# Side-chain substitutions in a minibinder against a Streptomyces serine protease

A loop phenylalanine, flanked by a proline and a threonine, was the most distinctive residue of the site studied on this Streptomyces serine protease, whose sequence here may represent a single domain. All structures and binding outcomes were computed, and none was checked by experiment.

Target sequence: MLSHEDALAEARAFLDRTLTDGQYTIVLQPELTKEHAVAWAVRFDSQEHLDTGDMTRAPFTRVVIVPKDGAEPPYFPPSHLSVAELNARLAGPAGSAGPAPVASGT

Starting 81-residue binder: PEKELRKLLAQMYKVFKARNIKVSISSDGEFEFEIPPNEKQNPEAGILNVYEYYLKKYGEEAISEEEFLDLAKEVFKEMQQ

That phenylalanine, target Phe60, was surrounded by binder Val15, Phe16, Arg19, Ile21, Gln41, Pro43 and Ala45. Nearby, helical target Met55 met binder Leu8, Val50 and Tyr53. Each variant was made from, and compared with, the best design so far, called the incumbent. Residues below belong to the binder unless assigned to the target.

## Glutamine in place of Asn49

Predicted affinity was essentially unchanged, and the incumbent stayed. Asn49, in helix 2, hydrogen-bonded to target Arg62 and the backbone of target Pro59 and Phe60. The longer amide preserved these bonds and added packing against that arginine.

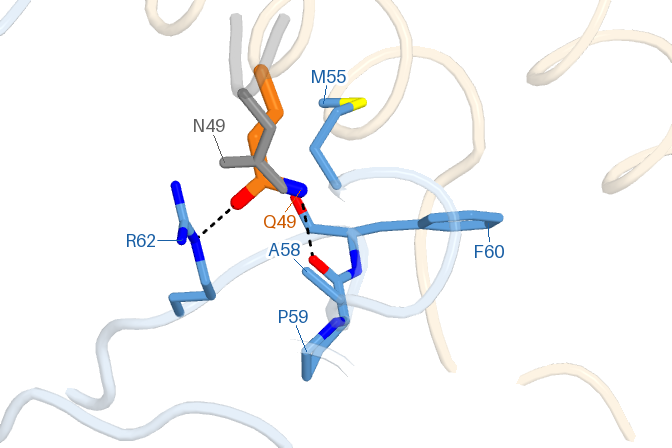
Glutamine in place of Asn49 near target Pro59, Phe60 and Arg62, with the old side chain gray, the new orange and target residues blue. Only one of the repeated predictions is pictured each time, with dashes for its possible hydrogen bonds; only those that persist from model to model count as bonds in the text.

## Valine in place of Ile21 and tyrosine in place of Asn49

The pair was predicted to weaken binding and was discarded. No reliable complex emerged. Valine shortened a loop side chain resting on target Phe60, while tyrosine replaced a hydrogen-bonding amide with a bulky ring; either could have been responsible.

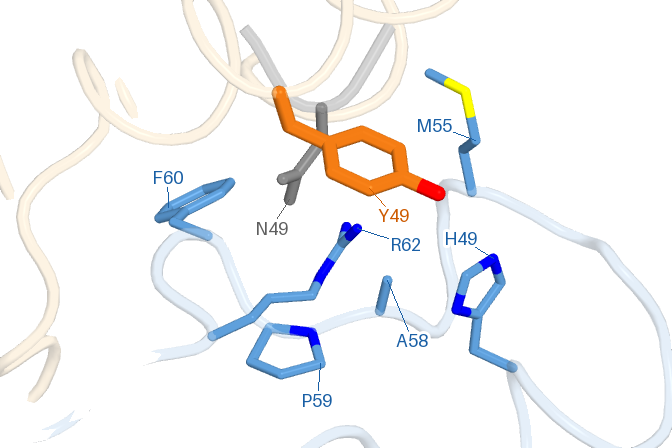
Tyrosine in place of Asn49 near target Pro59, Phe60 and Arg62.

## Phenylalanine in place of Gln41

Predicted affinity was lower, and the variant was rejected. From its loop, Gln41 had packed against target Leu19 and Phe60 and hydrogen-bonded to the target backbone at Phe60 and Thr61. A phenyl ring cannot make those bonds, which may explain why the binder's placement became uncertain.

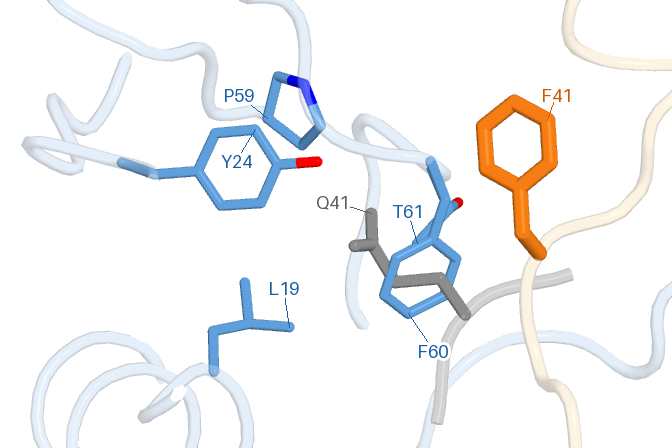
Phenylalanine in place of Gln41 near target Leu19, Phe60 and Thr61.

## Proline in place of Lys40

Predicted binding held about level, so lysine remained. Proline retained this loop position's contact with target Thr18 and also reached target Leu19, suggesting that the positive charge contributed little.

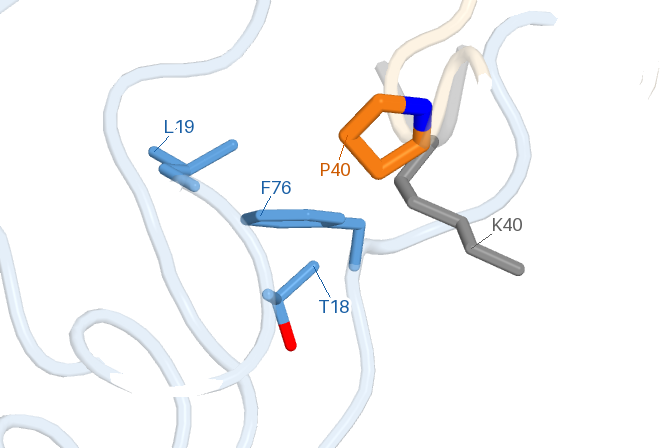
Proline in place of Lys40 beside target Thr18 and Leu19.

## Arginine in place of Phe16 and alanine in place of Arg19

These helix 1 substitutions brought a predicted loss and were dropped. Both original residues had lain against target Phe60, and Arg19 also hydrogen-bonded to target Gln23 and Tyr24. With an aromatic contact and a polar anchor removed together, no dependable binding arrangement was found.

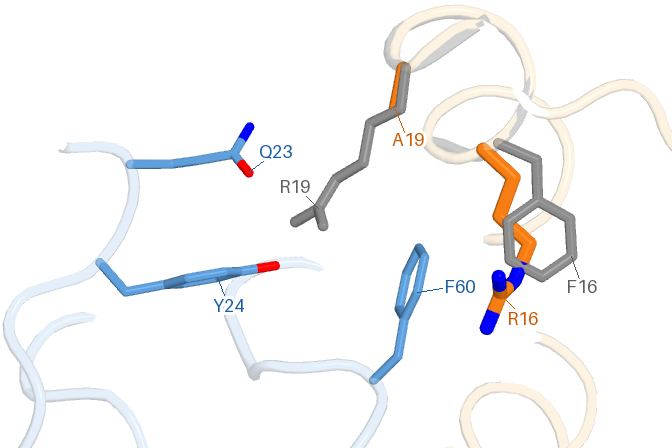
Arginine in place of Phe16 and alanine in place of Arg19, overlaid on the incumbent's pose near target Gln23, Tyr24 and Phe60.

## Glutamate in place of Gln41 and arginine in place of Glu44

Predicted affinity was higher, and this variant became the incumbent. Glu41 gave up the bond to target Thr61 but gained packing and a hydrogen bond with target Tyr24, whose hydroxyl is a natural partner for a carboxylate. In helix 2, Arg44 rested on target Ser79, which Glu44 had only grazed. Around target Phe60, Met12 gained contact, Ile21 withdrew and Asn49 traded a hydrogen bond for packing. Neither substitution's share was isolated.

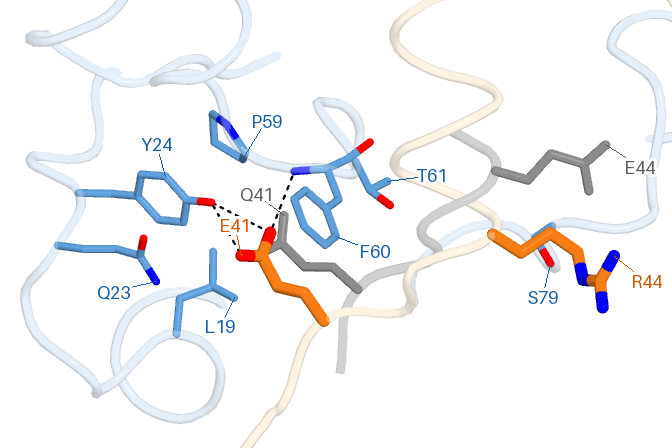
Glutamate in place of Gln41 and arginine in place of Glu44 near target Tyr24, Phe60 and Ser79.

## Glutamine in place of Asn49, alongside Glu41 and Arg44

The substitution made no appreciable difference to predicted binding and was not retained. Glutamine restored the backbone bond to target Phe60 and packed against target Met55 and Arg62, but Glu52 lost its salt bridge to that arginine, perhaps offsetting the additions.

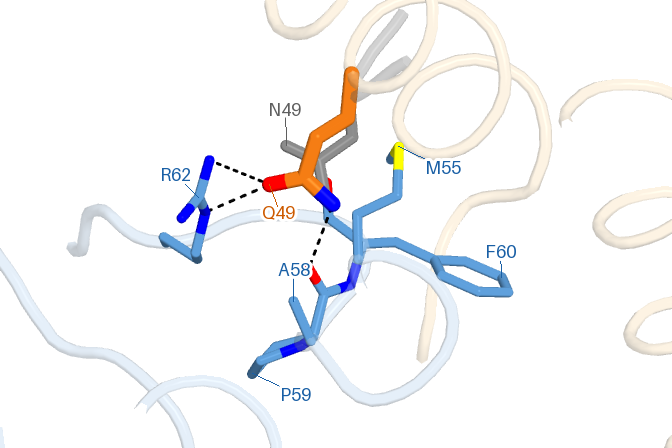
Glutamine in place of Asn49 near target Met55, Phe60 and Arg62.

## Phenylalanine in place of Tyr53

Removing this hydroxyl from helix 2 was predicted to strengthen binding, and the substitution was carried forward. Tyrosine had packed only against target Met55, whereas phenylalanine also reached target His49, Ala58 and Arg62. The less polar ring probably settled more easily among them.

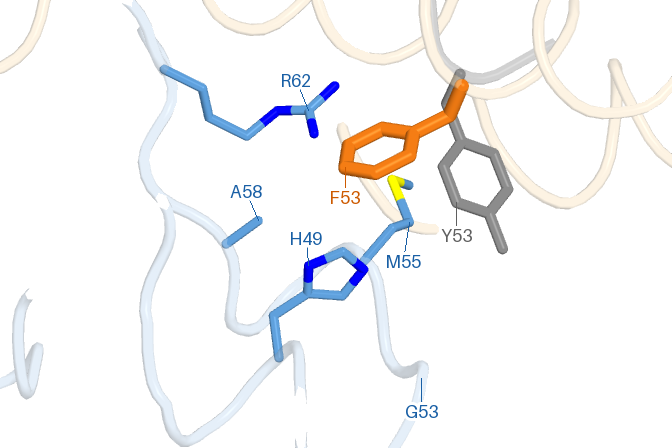
Phenylalanine in place of Tyr53 among target His49, Met55, Ala58 and Arg62.

## Valine in place of Leu8 and tryptophan in place of Asn49

A large predicted loss followed, and the incumbent stood. The complex could not be modelled with confidence. Valine offered less reach from helix 1 toward target Met55, and tryptophan may have crowded the target loop to which Asn49 had hydrogen-bonded.

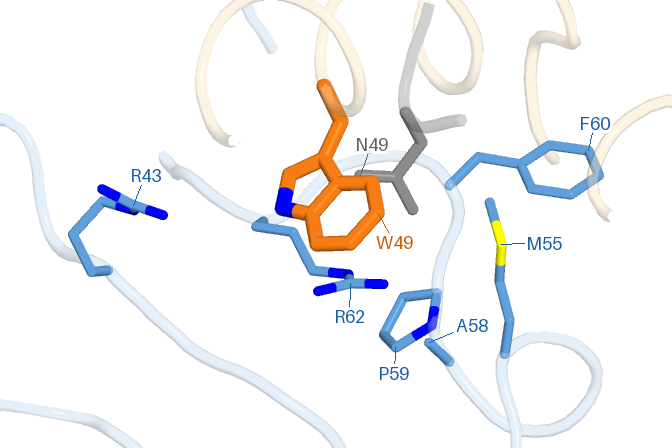
Tryptophan in place of Asn49 near target Pro59, Phe60 and Arg62.

## Tryptophan in place of Leu8, leucine in place of Gln11, glutamine in place of Asn49 and lysine in place of Glu67

Together these gave a predicted gain, and all were adopted. Trp8 kept the contact with target Met55, although Met12 lost its own, and Leu11 packed against target Thr56, which glutamine had scarcely reached. Gln49 reproduced the asparagine's contacts, while position 67, in helix 3, had no persistent target partner before or after. Greater nonpolar coverage from helix 1 was a plausible but unisolated cause.

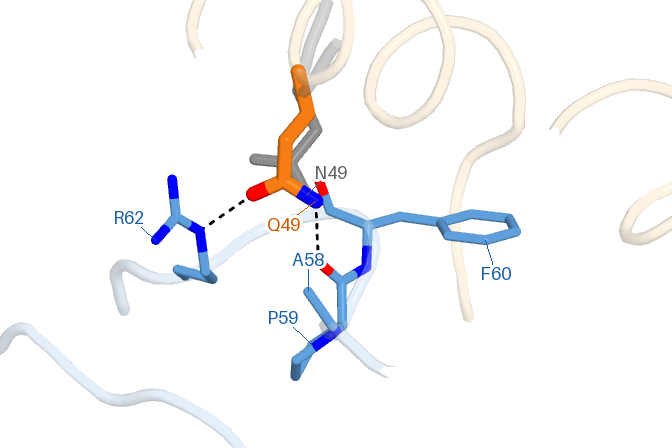
Glutamine in place of Asn49 beside target Ala58, Pro59, Phe60 and Arg62.

## Asparagine in place of Leu11 and glutamine in place of Glu41

Predicted affinity was much lower, and neither substitution was kept. Asn11 only brushed target Thr56, and Gln41 lost both packing and hydrogen bonding with target Tyr24. The Glu52 salt bridge to target Arg62 also disappeared, so the decline had several possible sources.

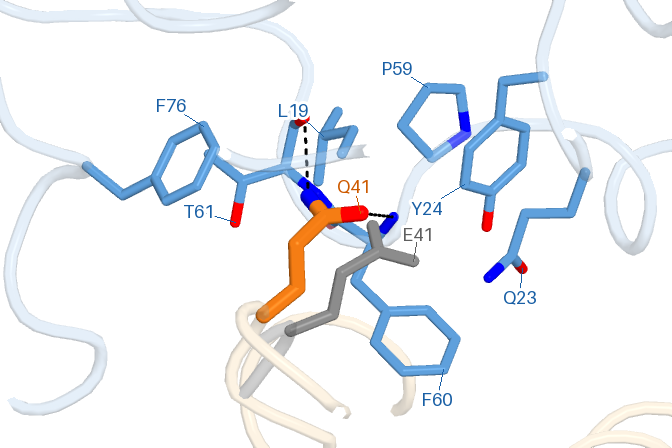
Glutamine in place of Glu41 near target Leu19, Tyr24 and Phe60.

## Glutamine in place of Ile21 and glutamine in place of Glu52

This pair was predicted to weaken binding greatly and was set aside. No trustworthy pose remained. Glu52, in helix 2, had formed salt bridges with target Arg43 and Arg62, which a neutral amide cannot do. Ile21 had hardly touched target Phe60, but a polar replacement might have disturbed the binder's own packing.

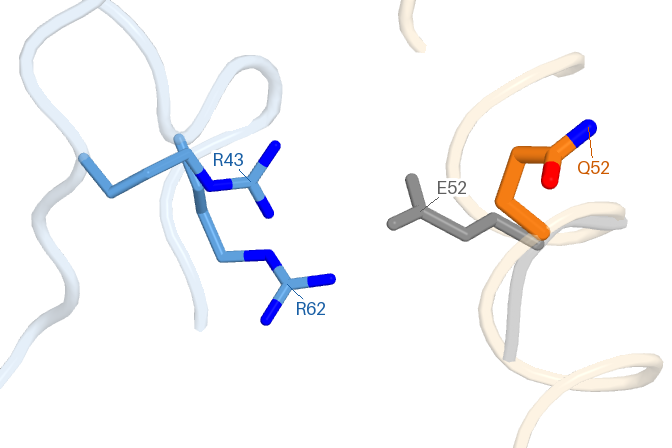
Glutamine in place of Glu52, overlaid on the incumbent's pose near target Arg43 and Arg62.

## Methionine in place of Glu41, lysine in place of Arg44, phenylalanine in place of Leu48 and tyrosine in place of Phe53

The predicted loss was large, and the incumbent remained. Met41 packed more widely, reaching target Pro59, Thr61 and Phe76, but lacked the glutamate's hydrogen bonds. Lys44 only skimmed target Ser79, Phe48 lost the leucine's marginal contact with it, and Tyr53 retained only target Met55. The Glu52 bridge to target Arg62 was also lost. Added packing evidently did not compensate.

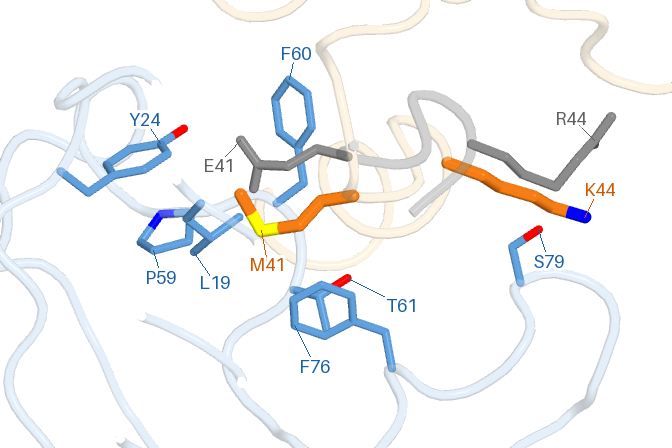
Methionine in place of Glu41 and lysine in place of Arg44 near target Tyr24, Phe60, Phe76 and Ser79.

## Tyrosine in place of Phe53

Restoring the hydroxyl alone lowered predicted affinity, so phenylalanine stayed. The ring still met target His49 and Met55 but left target Ala58 and Arg62, and Glu52 lost its bridge to the latter. This supported a preference for a nonpolar ring.

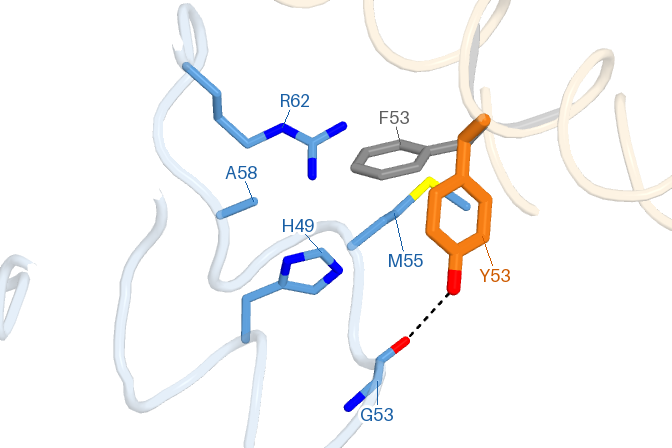
Tyrosine in place of Phe53 near target His49, Met55, Ala58 and Arg62.

## Arginine in place of Tyr51

This helix 2 substitution yielded a predicted gain and entered the incumbent. Neither side chain contacted the target consistently. Arg44 acquired a hydrogen bond to the backbone of target Ser79, but the contacts did not reveal how position 51 contributed.

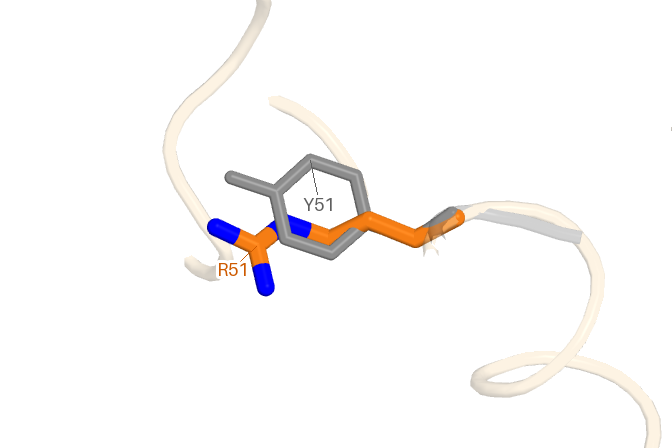
Arginine in place of Tyr51, with no target residue close enough to be drawn.

## Leucine in place of Ala45 and arginine in place of Gln49

Predicted affinity fell sharply, and the variant was abandoned. Leu45, like alanine, made only glancing contacts from helix 2. Arg49 formed a salt bridge with target Asp45, but lost the hydrogen bond to target Arg62 and approached the like-charged target Arg43. Repulsion may have contributed, as may the loss of Arg44's bond to target Ser79 and its packing against target His80.

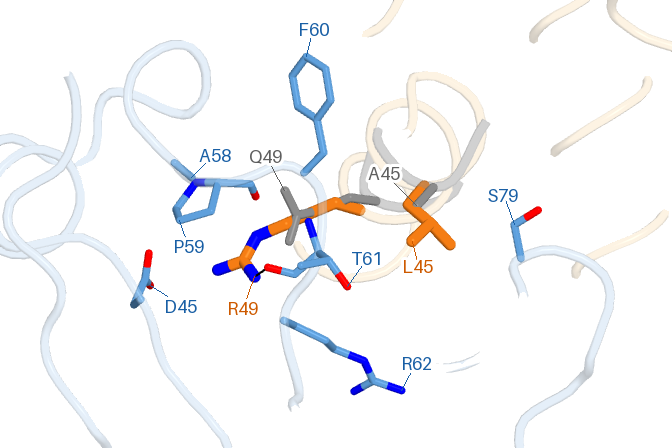
Arginine in place of Gln49 and leucine in place of Ala45 near target Asp45, Phe60, Thr61 and Arg62.

## Isoleucine in place of Trp8 and tyrosine in place of Leu11

The combination produced a large predicted loss and was not pursued. Ile8 still met target Met55, and Tyr11 packed against target Thr56, which leucine now only grazed. Arg44 lost its bond to target Ser79 and its contact with target His80, but the local contacts offered no clear explanation.

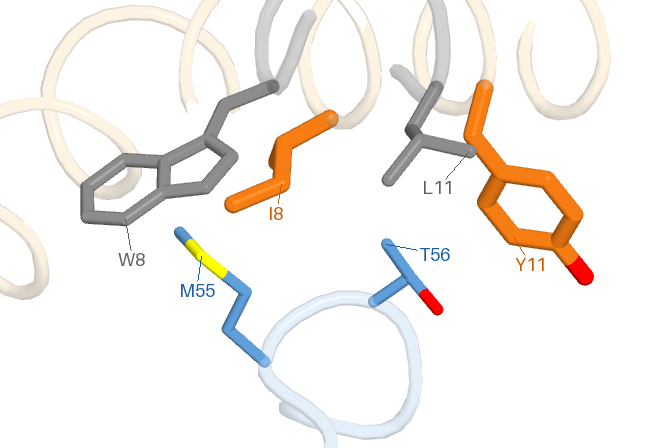
Isoleucine in place of Trp8 and tyrosine in place of Leu11 beside target Met55 and Thr56.

## Methionine in place of Phe53

Methionine was predicted to weaken binding, leaving the incumbent unchanged. It kept contact with target Met55 and Arg62 but not target His49, suggesting that a flexible chain filled the space less well than a flat ring.

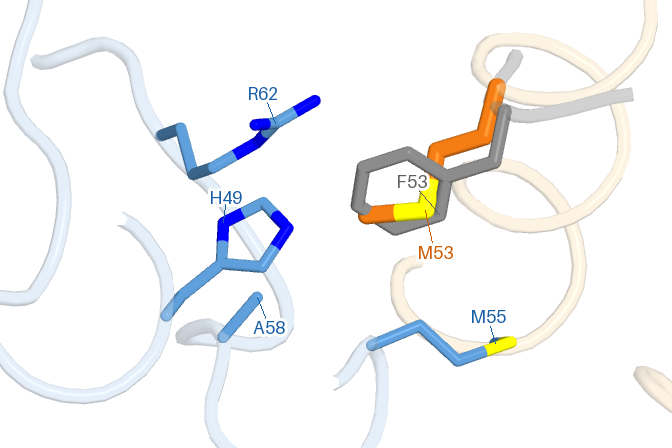
Methionine in place of Phe53 near target His49, Met55 and Arg62.

## Alanine in place of Arg19

Predicted affinity was far lower, and arginine was retained. The binder could no longer be placed reliably. A methyl group could neither hydrogen-bond to target Gln23 and Tyr24 nor match the arginine's reach over target Phe60, implying that Arg19 was an anchor.

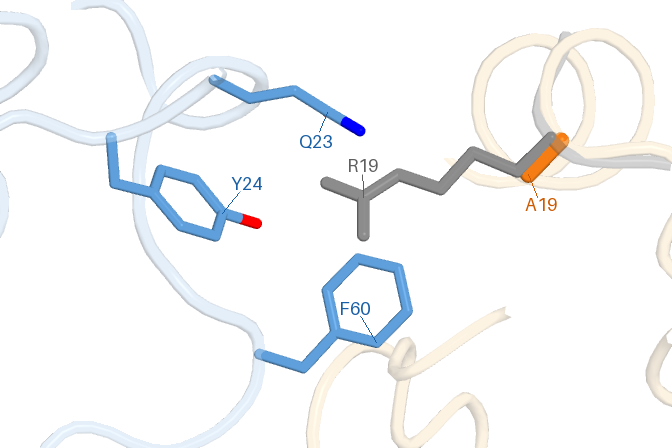
Alanine in place of Arg19, overlaid on the incumbent's pose near target Gln23, Tyr24 and Phe60.

## The resulting design and the target's preferences

The best design carried Trp8, Leu11, Glu41, Arg44, Gln49, Arg51, Phe53 and Lys67. Its interface was confidently modelled, and its predicted affinity was far higher than at the start.

Final sequence: PEKELRKWLALMYKVFKARNIKVSISSDGEFEFEIPPNEKENPRAGILQVREFYLKKYGEEAISEEKFLDLAKEVFKEMQQ

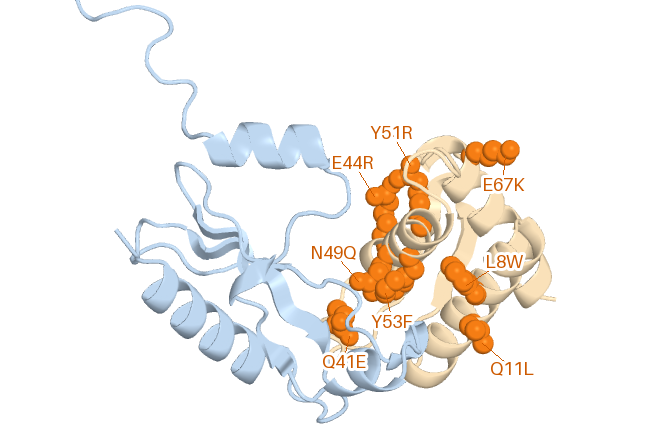
The final complex, with the target pale blue, the binder pale orange and side chains that differ from the start as orange spheres.

The predictions favored nonpolar cover for target Phe60 from Val15 and Phe16, bordered by hydrogen bonds from Arg19 to target Gln23 and Tyr24 and from Glu41 to target Tyr24 and the loop backbone. Beside target Met55, they preferred phenylalanine at position 53 to tyrosine or methionine. Either amide served at position 49, bonding to the target's loop backbone and Arg62, with acidic Glu52 pairing with that arginine. Trp8, Leu11 and Arg44, facing target Met55, Thr56 and Ser79 respectively, were favored only within combinations, while Arg51 helped without direct contact.

The clearest things to avoid were truncating Arg19 and placing a nonpolar residue at position 41. Variants with an aromatic or positive residue at position 49, or a neutralized Glu52, also had lower predicted affinity, although each carried another substitution.